# A nanobody against a DUF1330 domain-containing protein

A phenylalanine at the end of a helix is the lone aromatic residue in a largely helical site on the target, a DUF1330 domain-containing protein from Alphaproteobacteria. The binder is a nanobody (VHH). All structures and binding outcomes here are computed, not measured.

Target sequence: MAAYIIAQIDVTDLEGYKKYASQTVAIAESFGGKCLVKAGASEQIEGAGPDRHVVIEMPDVATAKAFYNSDVYRAILPIALKNSNRDLVIVEGV

Starting nanobody: EVQLLESGGGEVQPGGSLRLSCAASGFILETAVMSWYRQAPGKQREWVSYIRSDGSTRYAESVKGRFTISRDNAKNTLYLQMSSLRAEDTAVYYCAKLVRVLDSSGIEIFALVWGQGTLVTVKP

This is the structural model for those sequences.
């Protein structure tokens, strides 16, 4: 079953955040991932939330966890955490 | 300088087997995260498999049970053993390595380095 990494991101320092964001696709691809949404234009239909969204399709849940816990991803993760407030989930697809 | 050179492609009948090689230079293969990808004519590049430094492997569902990724650390060479080949496996196969490079601002970022590819044709 494919898995999805879904992030909702409130960027607090865009220039700082870009140093992280510029690298995430290559790292995800190295784990078989495919970026489906990366900061695409969005419209808030219900509720309130951050305006930046990322969706990455991964081969399965185990691979999504391997990506998140990898040395290569963890090397850049502090940049994201310093420059944003974000919620990130791994969701199994149908 | 990281260099990847694929070989071993060719024509094969349905149900046949091939082993692809990816000769690596400029880095130690044993500690690298390495992947195989393929691109059929007119299609987007598709992930096939990876192997991590600890030896763990993953496969795309379309090839699971038929393809095996492995490496020979002494020869610094990555392999993809393909069996039970089907027409839909026809593609140019690439190996890839995640590297750090400098962007235009001099900041290190992660990027993928690709080999030149090797063509696999499975006859209809």
């Amino acid at each position: 079953m494919a898995a999805y990494i879904i992030a909702q991101i409130d960027v607090t320092d865009l220039e700082g955040y870009k140093k992280y964001a510029s690298q995430t696709v290559a790292i995800a691809e190295s784990f078989g991932g495919k970026c489906l949404v990366k900061a695409g234009a969005s419209e808030q239909i219900e509720g309130a939330g951050p305006d930046r969204h990322v969706v990455i399709e991964m081969p399965d849940v185990a691979t999504a966890k391997a990506f998140y816990n990898s040395d290569v991803y963890r090397a850049i993760l502090p940049i994201a955490l310093k420059n944003s407030n974000r919620d990130l989930v791994i969701v199994e697809g149908v | 300088e990281v260099q990847l050179l694929e070989s071993g492609g060719g024509e094969v009948q349905p149900g046949g087997s091939l082993r692809l090689s990816c000769a690596a230079s400029g880095f130690i293969l044993e500690t690298a995260v390495m992947s195989w990808y393929r691109q059929a004519p007119g299609k987007q590049r598709e992930w096939v498999s990876y192997i991590r430094s600890d030896g763990s492997t993953r496969y795309a569902e379309s090839v699971k049970g038929r393809f095996t990724i492995s490496r020979d650390n002494a020869k610094n060479t990555l392999y993809l053993q393909m069996s039970s080949l089907r027409a839909e496996d026809t593609a140019v196969y690439y190996c890839a390595k995640l590297v750090r490079v400098l962007d235009s601002s001099g900041i290190e970022i992660f990027a993928l380095v690709w080999g030149q590819g090797t063509l696999v044709t499975v006859k209809p």

Residues are numbered sequentially along each chain, not by an antibody scheme. Each variant makes one substitution in the nanobody and is compared with the parent, the best design so far.

## CDR1 and the target helix

Problem: Nanobody Ser35, in CDR1, hydrogen-bonds to the backbone of target Ser30. What does Ser35Tyr do?

Solution: It is expected to reduce affinity greatly, so serine stays. The variant cannot be placed reliably on the target. A position this close to the target backbone probably lacks room for a ring.

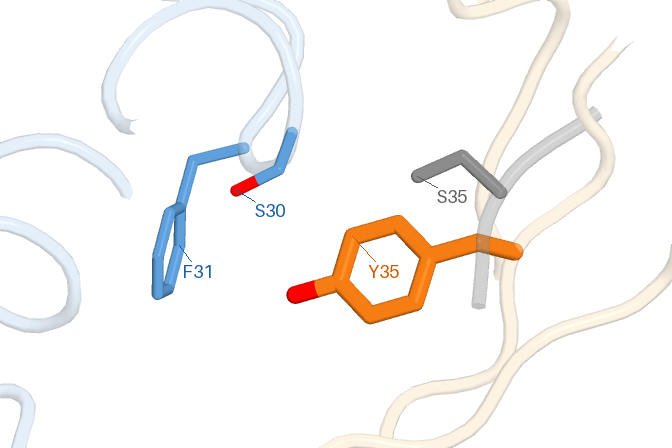
Ser35Tyr is shown with the old side chain in gray, the new one in orange and target Ser30 and Phe31 in blue. In every panel, a dashed line is a polar contact in that particular model; the description keeps to bonds found in a majority of the models.

Problem: Met34, also in CDR1, has no consistent contact with the target. How does Met34Ala fare?

Solution: It brings a predicted gain and becomes the parent. Ala34 makes no consistent contact either, but neighboring Val33 now rests against target Ser30 and Phe31, while nanobody Phe110 stops packing against target Gln23. The benefit may be indirect, through the way CDR1 settles.

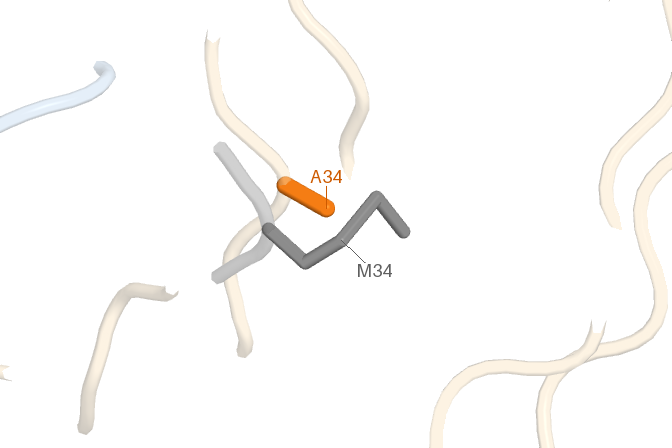
Met34Ala is shown with no target residue near enough to draw.

## CDR3 and the first part of CDR1

Problem: Phe110, in CDR3, lies against target Ile27, Val72 and Ile76, and its backbone hydrogen-bonds to target Gln23. What follows from Phe110Asp?

Solution: The result is a large predicted loss, and the parent is kept. No dependable binding arrangement emerges. A short, charged side chain is likely a poor match for this hydrophobic patch, where it would shed water without finding a polar partner.

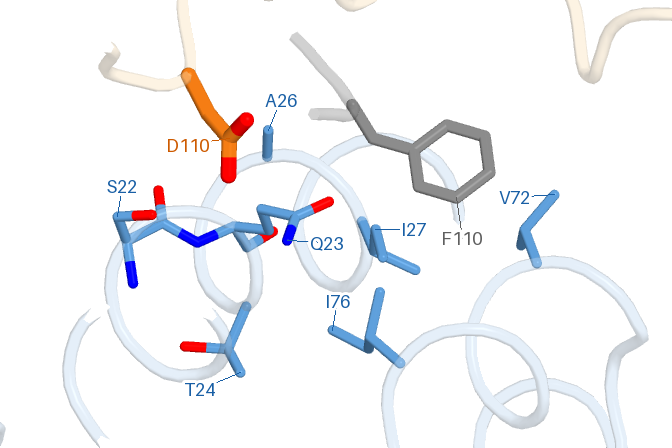
Phe110Asp is overlaid on the parent's pose, with target residues including Gln23, Ile27, Val72 and Ile76.

Problem: Ile28, early in CDR1, makes no lasting contact with the target. What is the effect of Ile28Thr?

Solution: It is expected to enhance affinity greatly and is carried forward. Thr28 also lacks a lasting contact, so the contacts do not explain the result. A smaller, polar side chain may suit the loop's shape or exposure to water.

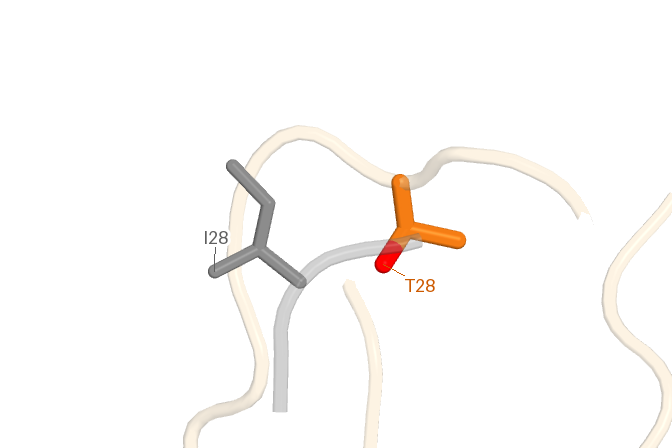
Ile28Thr is shown with the earlier nanobody overlaid on the variant's pose and no target residue within drawing range.

Problem: Leu112, in CDR3, sits against target Ala26, Glu29 and Ser30. How does Leu112Tyr compare with the parent?

Solution: It is predicted to be strongly deleterious, and leucine is retained. The variant's placement on the target is uncertain. The longer, rigid tyrosine may not fit against this face of the helix.

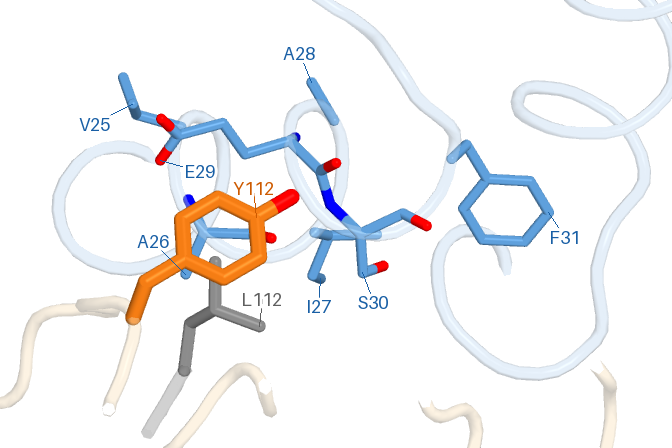
Leu112Tyr is overlaid on the parent's pose, with target residues including Ala26, Glu29 and Ser30.

Problem: Nanobody Phe110 still covers target Ile27, Val72 and Ile76 and bonds to Gln23. What happens with Phe110Met?

Solution: Predicted affinity falls sharply, so the parent stands. No reliable complex is obtained. Methionine is nonpolar, which suggests that hydrophobicity alone is insufficient and that the ring's broad, rigid shape matters.

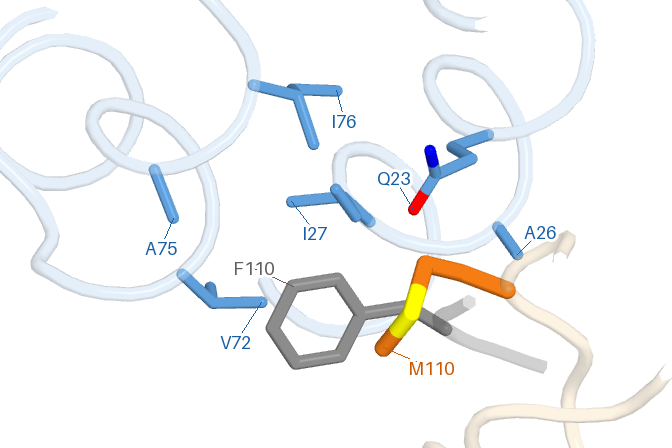
Phe110Met is shown with target Gln23, Ala26, Ile27, Val72, Ala75 and Ile76.

Problem: Ala32, in CDR1, only grazes target Val72. What does Ala32Tyr do?

Solution: It is predicted to be beneficial, and this variant becomes the parent. Tyr32 packs against target Val72, so the larger side chain probably spans a gap that alanine leaves open.

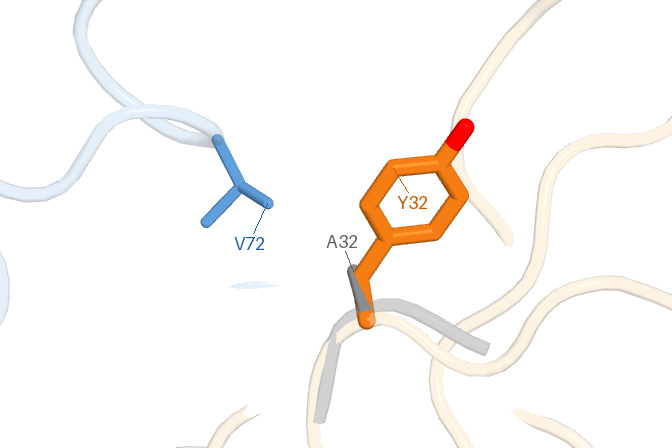
Ala32Tyr is shown with target Val72.

## CDR2 and the helix contacts of the other loops

Problem: Tyr50, in CDR2, leans on target Phe31. What is the outcome of Tyr50Asp?

Solution: A large predicted loss leaves the parent in place. Asp50 merely brushes target Ser30 and Phe31. Nanobody Arg58 gains hydrogen bonds to target Thr63 and the Phe31 backbone but leaves Ala62, and nanobody Tyr37 loses its packing against target Glu29. The new bonds apparently cannot make up for removing an aromatic partner from the target's phenylalanine.

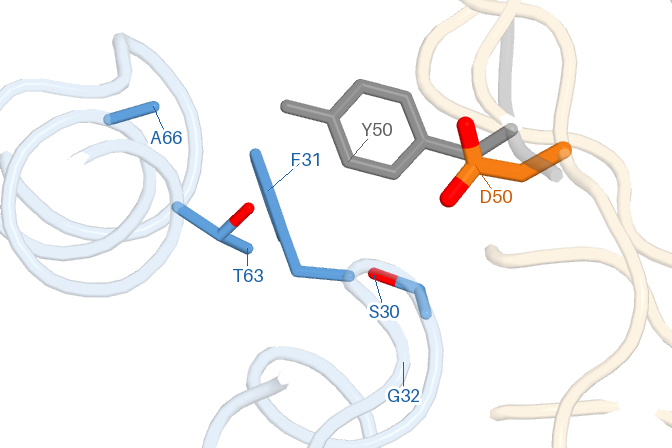
Tyr50Asp is shown with target Ser30, Phe31, Gly32, Thr63 and Ala66.

Problem: Nanobody Leu112 contacts target Ala26, Glu29 and Ser30. How does Leu112Ile fare?

Solution: It is predicted to be neutral and is not adopted. Ile112 touches the same residues. Taken with the tyrosine variant, this suggests that the position accepts an aliphatic side chain of leucine's size with either branching pattern.

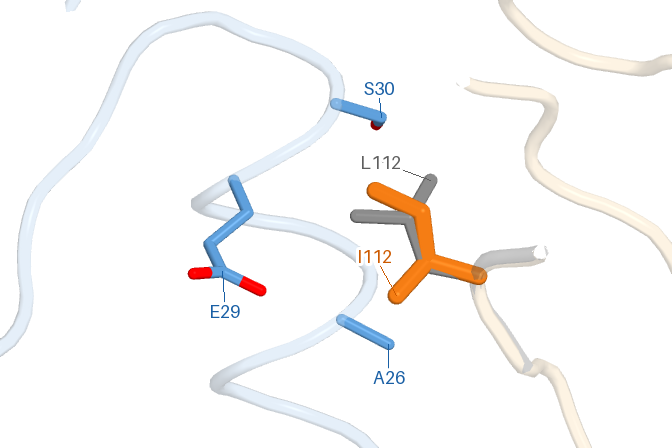
Leu112Ile is shown with target Ala26, Glu29 and Ser30.

Problem: The parent's Tyr32 rests on target Val72. What follows from Tyr32Leu?

Solution: It is expected to reduce affinity, so tyrosine stays. Leu32 still reaches target Val72, and nanobody Phe110 adds contact with target Ala75. Since tyrosine outranks both alanine and leucine, its flat ring may cover the valine better than an aliphatic group does.

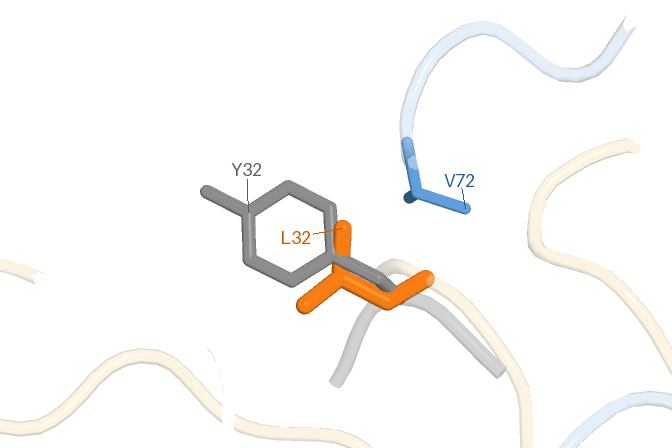
Tyr32Leu is shown with target Val72.

Problem: Arg58, in CDR2, lies along target Ala62 and Thr63. What is the effect of Arg58Phe?

Solution: The substitution is predicted to be strongly deleterious and is dropped. Phe58 only skims target Thr63 and Ala66. Nanobody Ser35 loses its hydrogen bond to target Ser30, although nanobody Phe110 picks up target Ala75. A stiff ring may be unable to follow the surface as arginine does, shifting the wider interface.

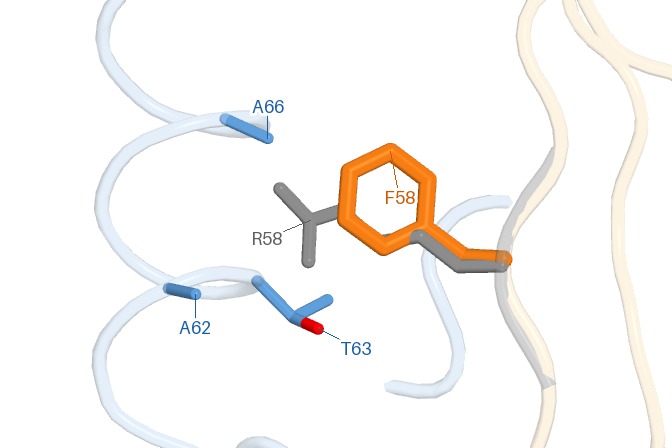
Arg58Phe is shown with target Ala62, Thr63 and Ala66.

## CDR1 at the end of the helix

Problem: Val33, in CDR1, nestles against target Ser30 and Phe31. What does Val33Asn do?

Solution: It gives a predicted loss, and valine is kept. Asn33 preserves the packing and adds a hydrogen bond to the target Ser30 backbone. Nanobody Arg58 gains a salt bridge to target Asp60 and a hydrogen bond to Thr63, while nanobody Tyr37 stops packing against target Glu29. Partly burying a polar amide may cost more than these bonds return.

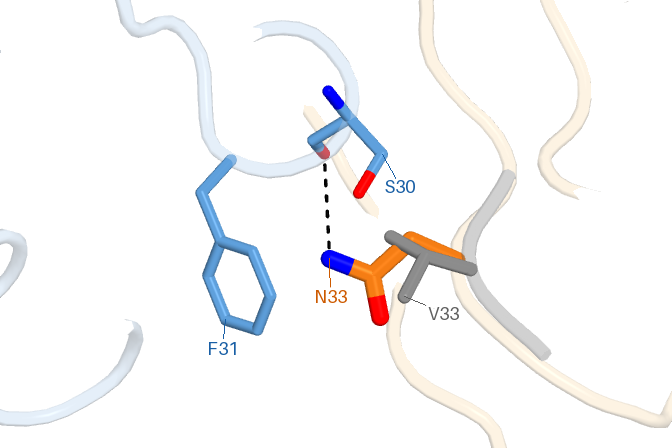
Val33Asn is shown with target Ser30 and Phe31.

Problem: With nanobody Val33 again on target Ser30 and Phe31, how does Val33Pro compare?

Solution: Proline is expected to reduce affinity, leaving the parent unchanged. It touches the same target residues. Nanobody Arg58 forms a salt bridge to target Asp60, and nanobody Tyr37 loses its packing with target Glu29. Proline is near valine in size, so its constrained backbone and missing amide hydrogen may be the drawback.

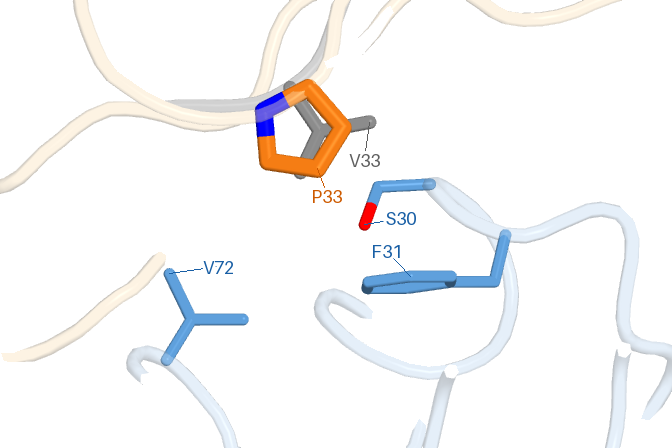
Val33Pro is shown with target Ser30, Phe31 and Val72.

Problem: Val33Met replaces the same nanobody valine beside target Ser30 and Phe31. What is the outcome?

Solution: The predicted loss is large, and valine again stays. Met33 keeps these contacts and nanobody Phe110 gains target Ala75, so the contacts alone do not explain it. Together, the substitutions here suggest a preference for a compact, nonpolar, beta-branched residue.

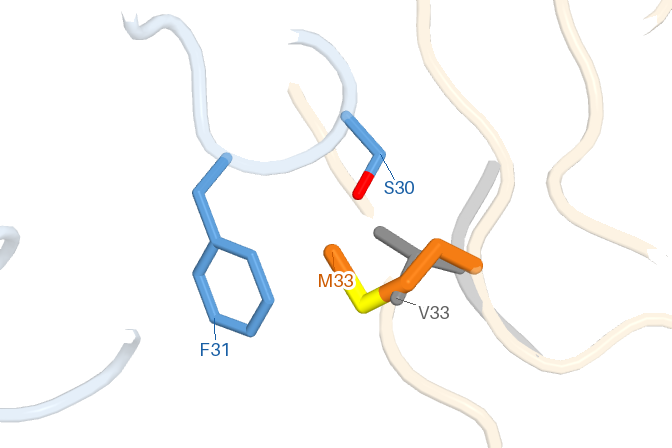
Val33Met is shown with target Ser30 and Phe31.

## CDR3 and the hydrophobic patch

Problem: Arg100, in CDR3, makes only glancing contact with target Ala75. What happens with Arg100Lys?

Solution: Predicted affinity is about the same, and the parent is retained. Lys100 has no consistent target contact, and nanobody Tyr37 loses its packing against target Glu29. Exchanging one positive side chain for another probably matters little at the rim of the interface.

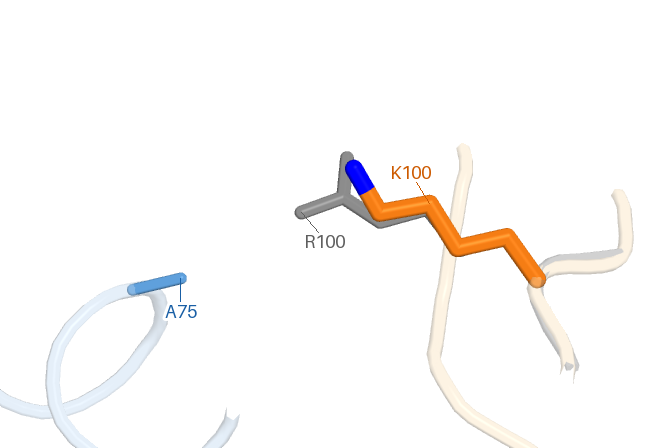
Arg100Lys is shown with target Ala75.

Problem: In the parent that now carries Tyr32, Phe110 meets target Ile27, Val72 and Ile76 and bonds to Gln23. How does Phe110Met fare in this setting?

Solution: It is again predicted to be strongly deleterious and is set aside. This time the complex can be modelled: Met110 keeps the backbone hydrogen bond and touches target Ile27 and Val72, but misses Ile76. Packing between nanobody Tyr37 and target Glu29 also disappears. Methionine seems to cover too little of the patch.

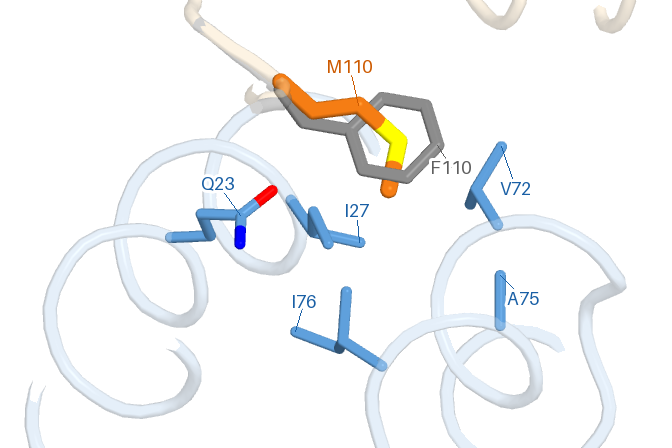
Phe110Met is shown with target Gln23, Ile27, Val72, Ala75 and Ile76.

Problem: Starting from the same contacts with target Gln23, Ile27, Val72 and Ile76, what does Phe110Val do?

Solution: It is expected to reduce affinity greatly, so phenylalanine remains. Val110 reaches only target Val72 and loses the backbone hydrogen bond, while nanobody Ile109 comes away from target Gln23. As with aspartate and methionine, the likely cause is that valine cannot fill the space the ring occupies.

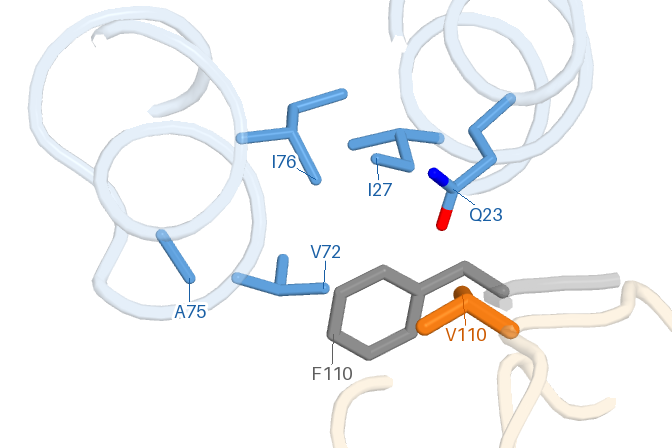
Phe110Val is shown with target Gln23, Ile27, Val72, Ala75 and Ile76.

## The whole interface

The best design combines Ile28Thr, Ala32Tyr and Met34Ala. It shows a large predicted gain over the starting nanobody, and its interface is modelled with confidence.

Its sequence: EVQLLESGGGEVQPGGSLRLSCAASGFTLETYVASWYRQAPGKQREWVSYIRSDGSTRYAESVKGRFTISRDNAKNTLYLQMSSLRAEDTAVYYCAKLVRVLDSSGIEIFALVWGQGTLVTVKP

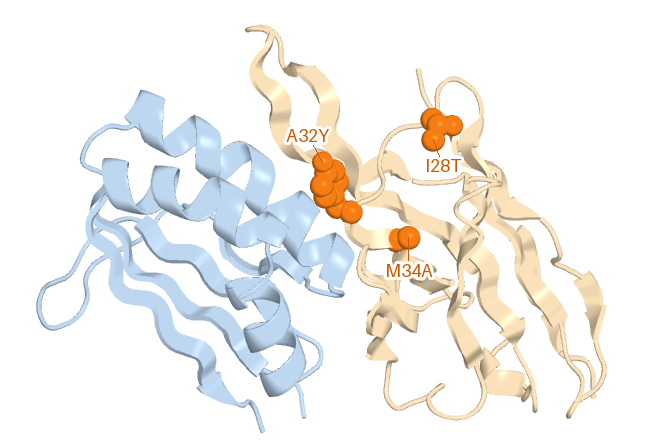
The whole complex is shown with the target in pale blue, the nanobody in pale orange and the side chains from Ile28Thr, Ala32Tyr and Met34Ala as orange spheres.

The predictions favor aromatic side chains on the target's nonpolar surfaces: nanobody Phe110 across target Ile27, Val72 and Ile76, nanobody Tyr50 against target Phe31, and nanobody Tyr32 on target Val72. Around target Ser30 they favor more modest binder residues, with valine at 33, a hydrogen-bonding serine at 35, and leucine or isoleucine at 112. Arginine at binder position 58 suits target Ala62 and Thr63, while arginine and lysine serve about equally at 100. Away from direct contact, the smaller Thr28 and Ala34 are preferred in CDR1.

Other modelled contacts are untested by substitution. Nanobody Leu98 sits between the target helices, and framework Trp47 covers target Gly32 and Pro59. Framework Tyr37 and Arg45 engage target Glu29, the latter through a salt bridge.

In the binder, the predictions argue against tyrosine at 35 or 112, aspartate at 50, phenylalanine at 58, leucine at 32, and any of the tested replacements for Val33 or Phe110. They favor a close nonpolar fit over extra hydrogen bonds or salt bridges gained at its expense.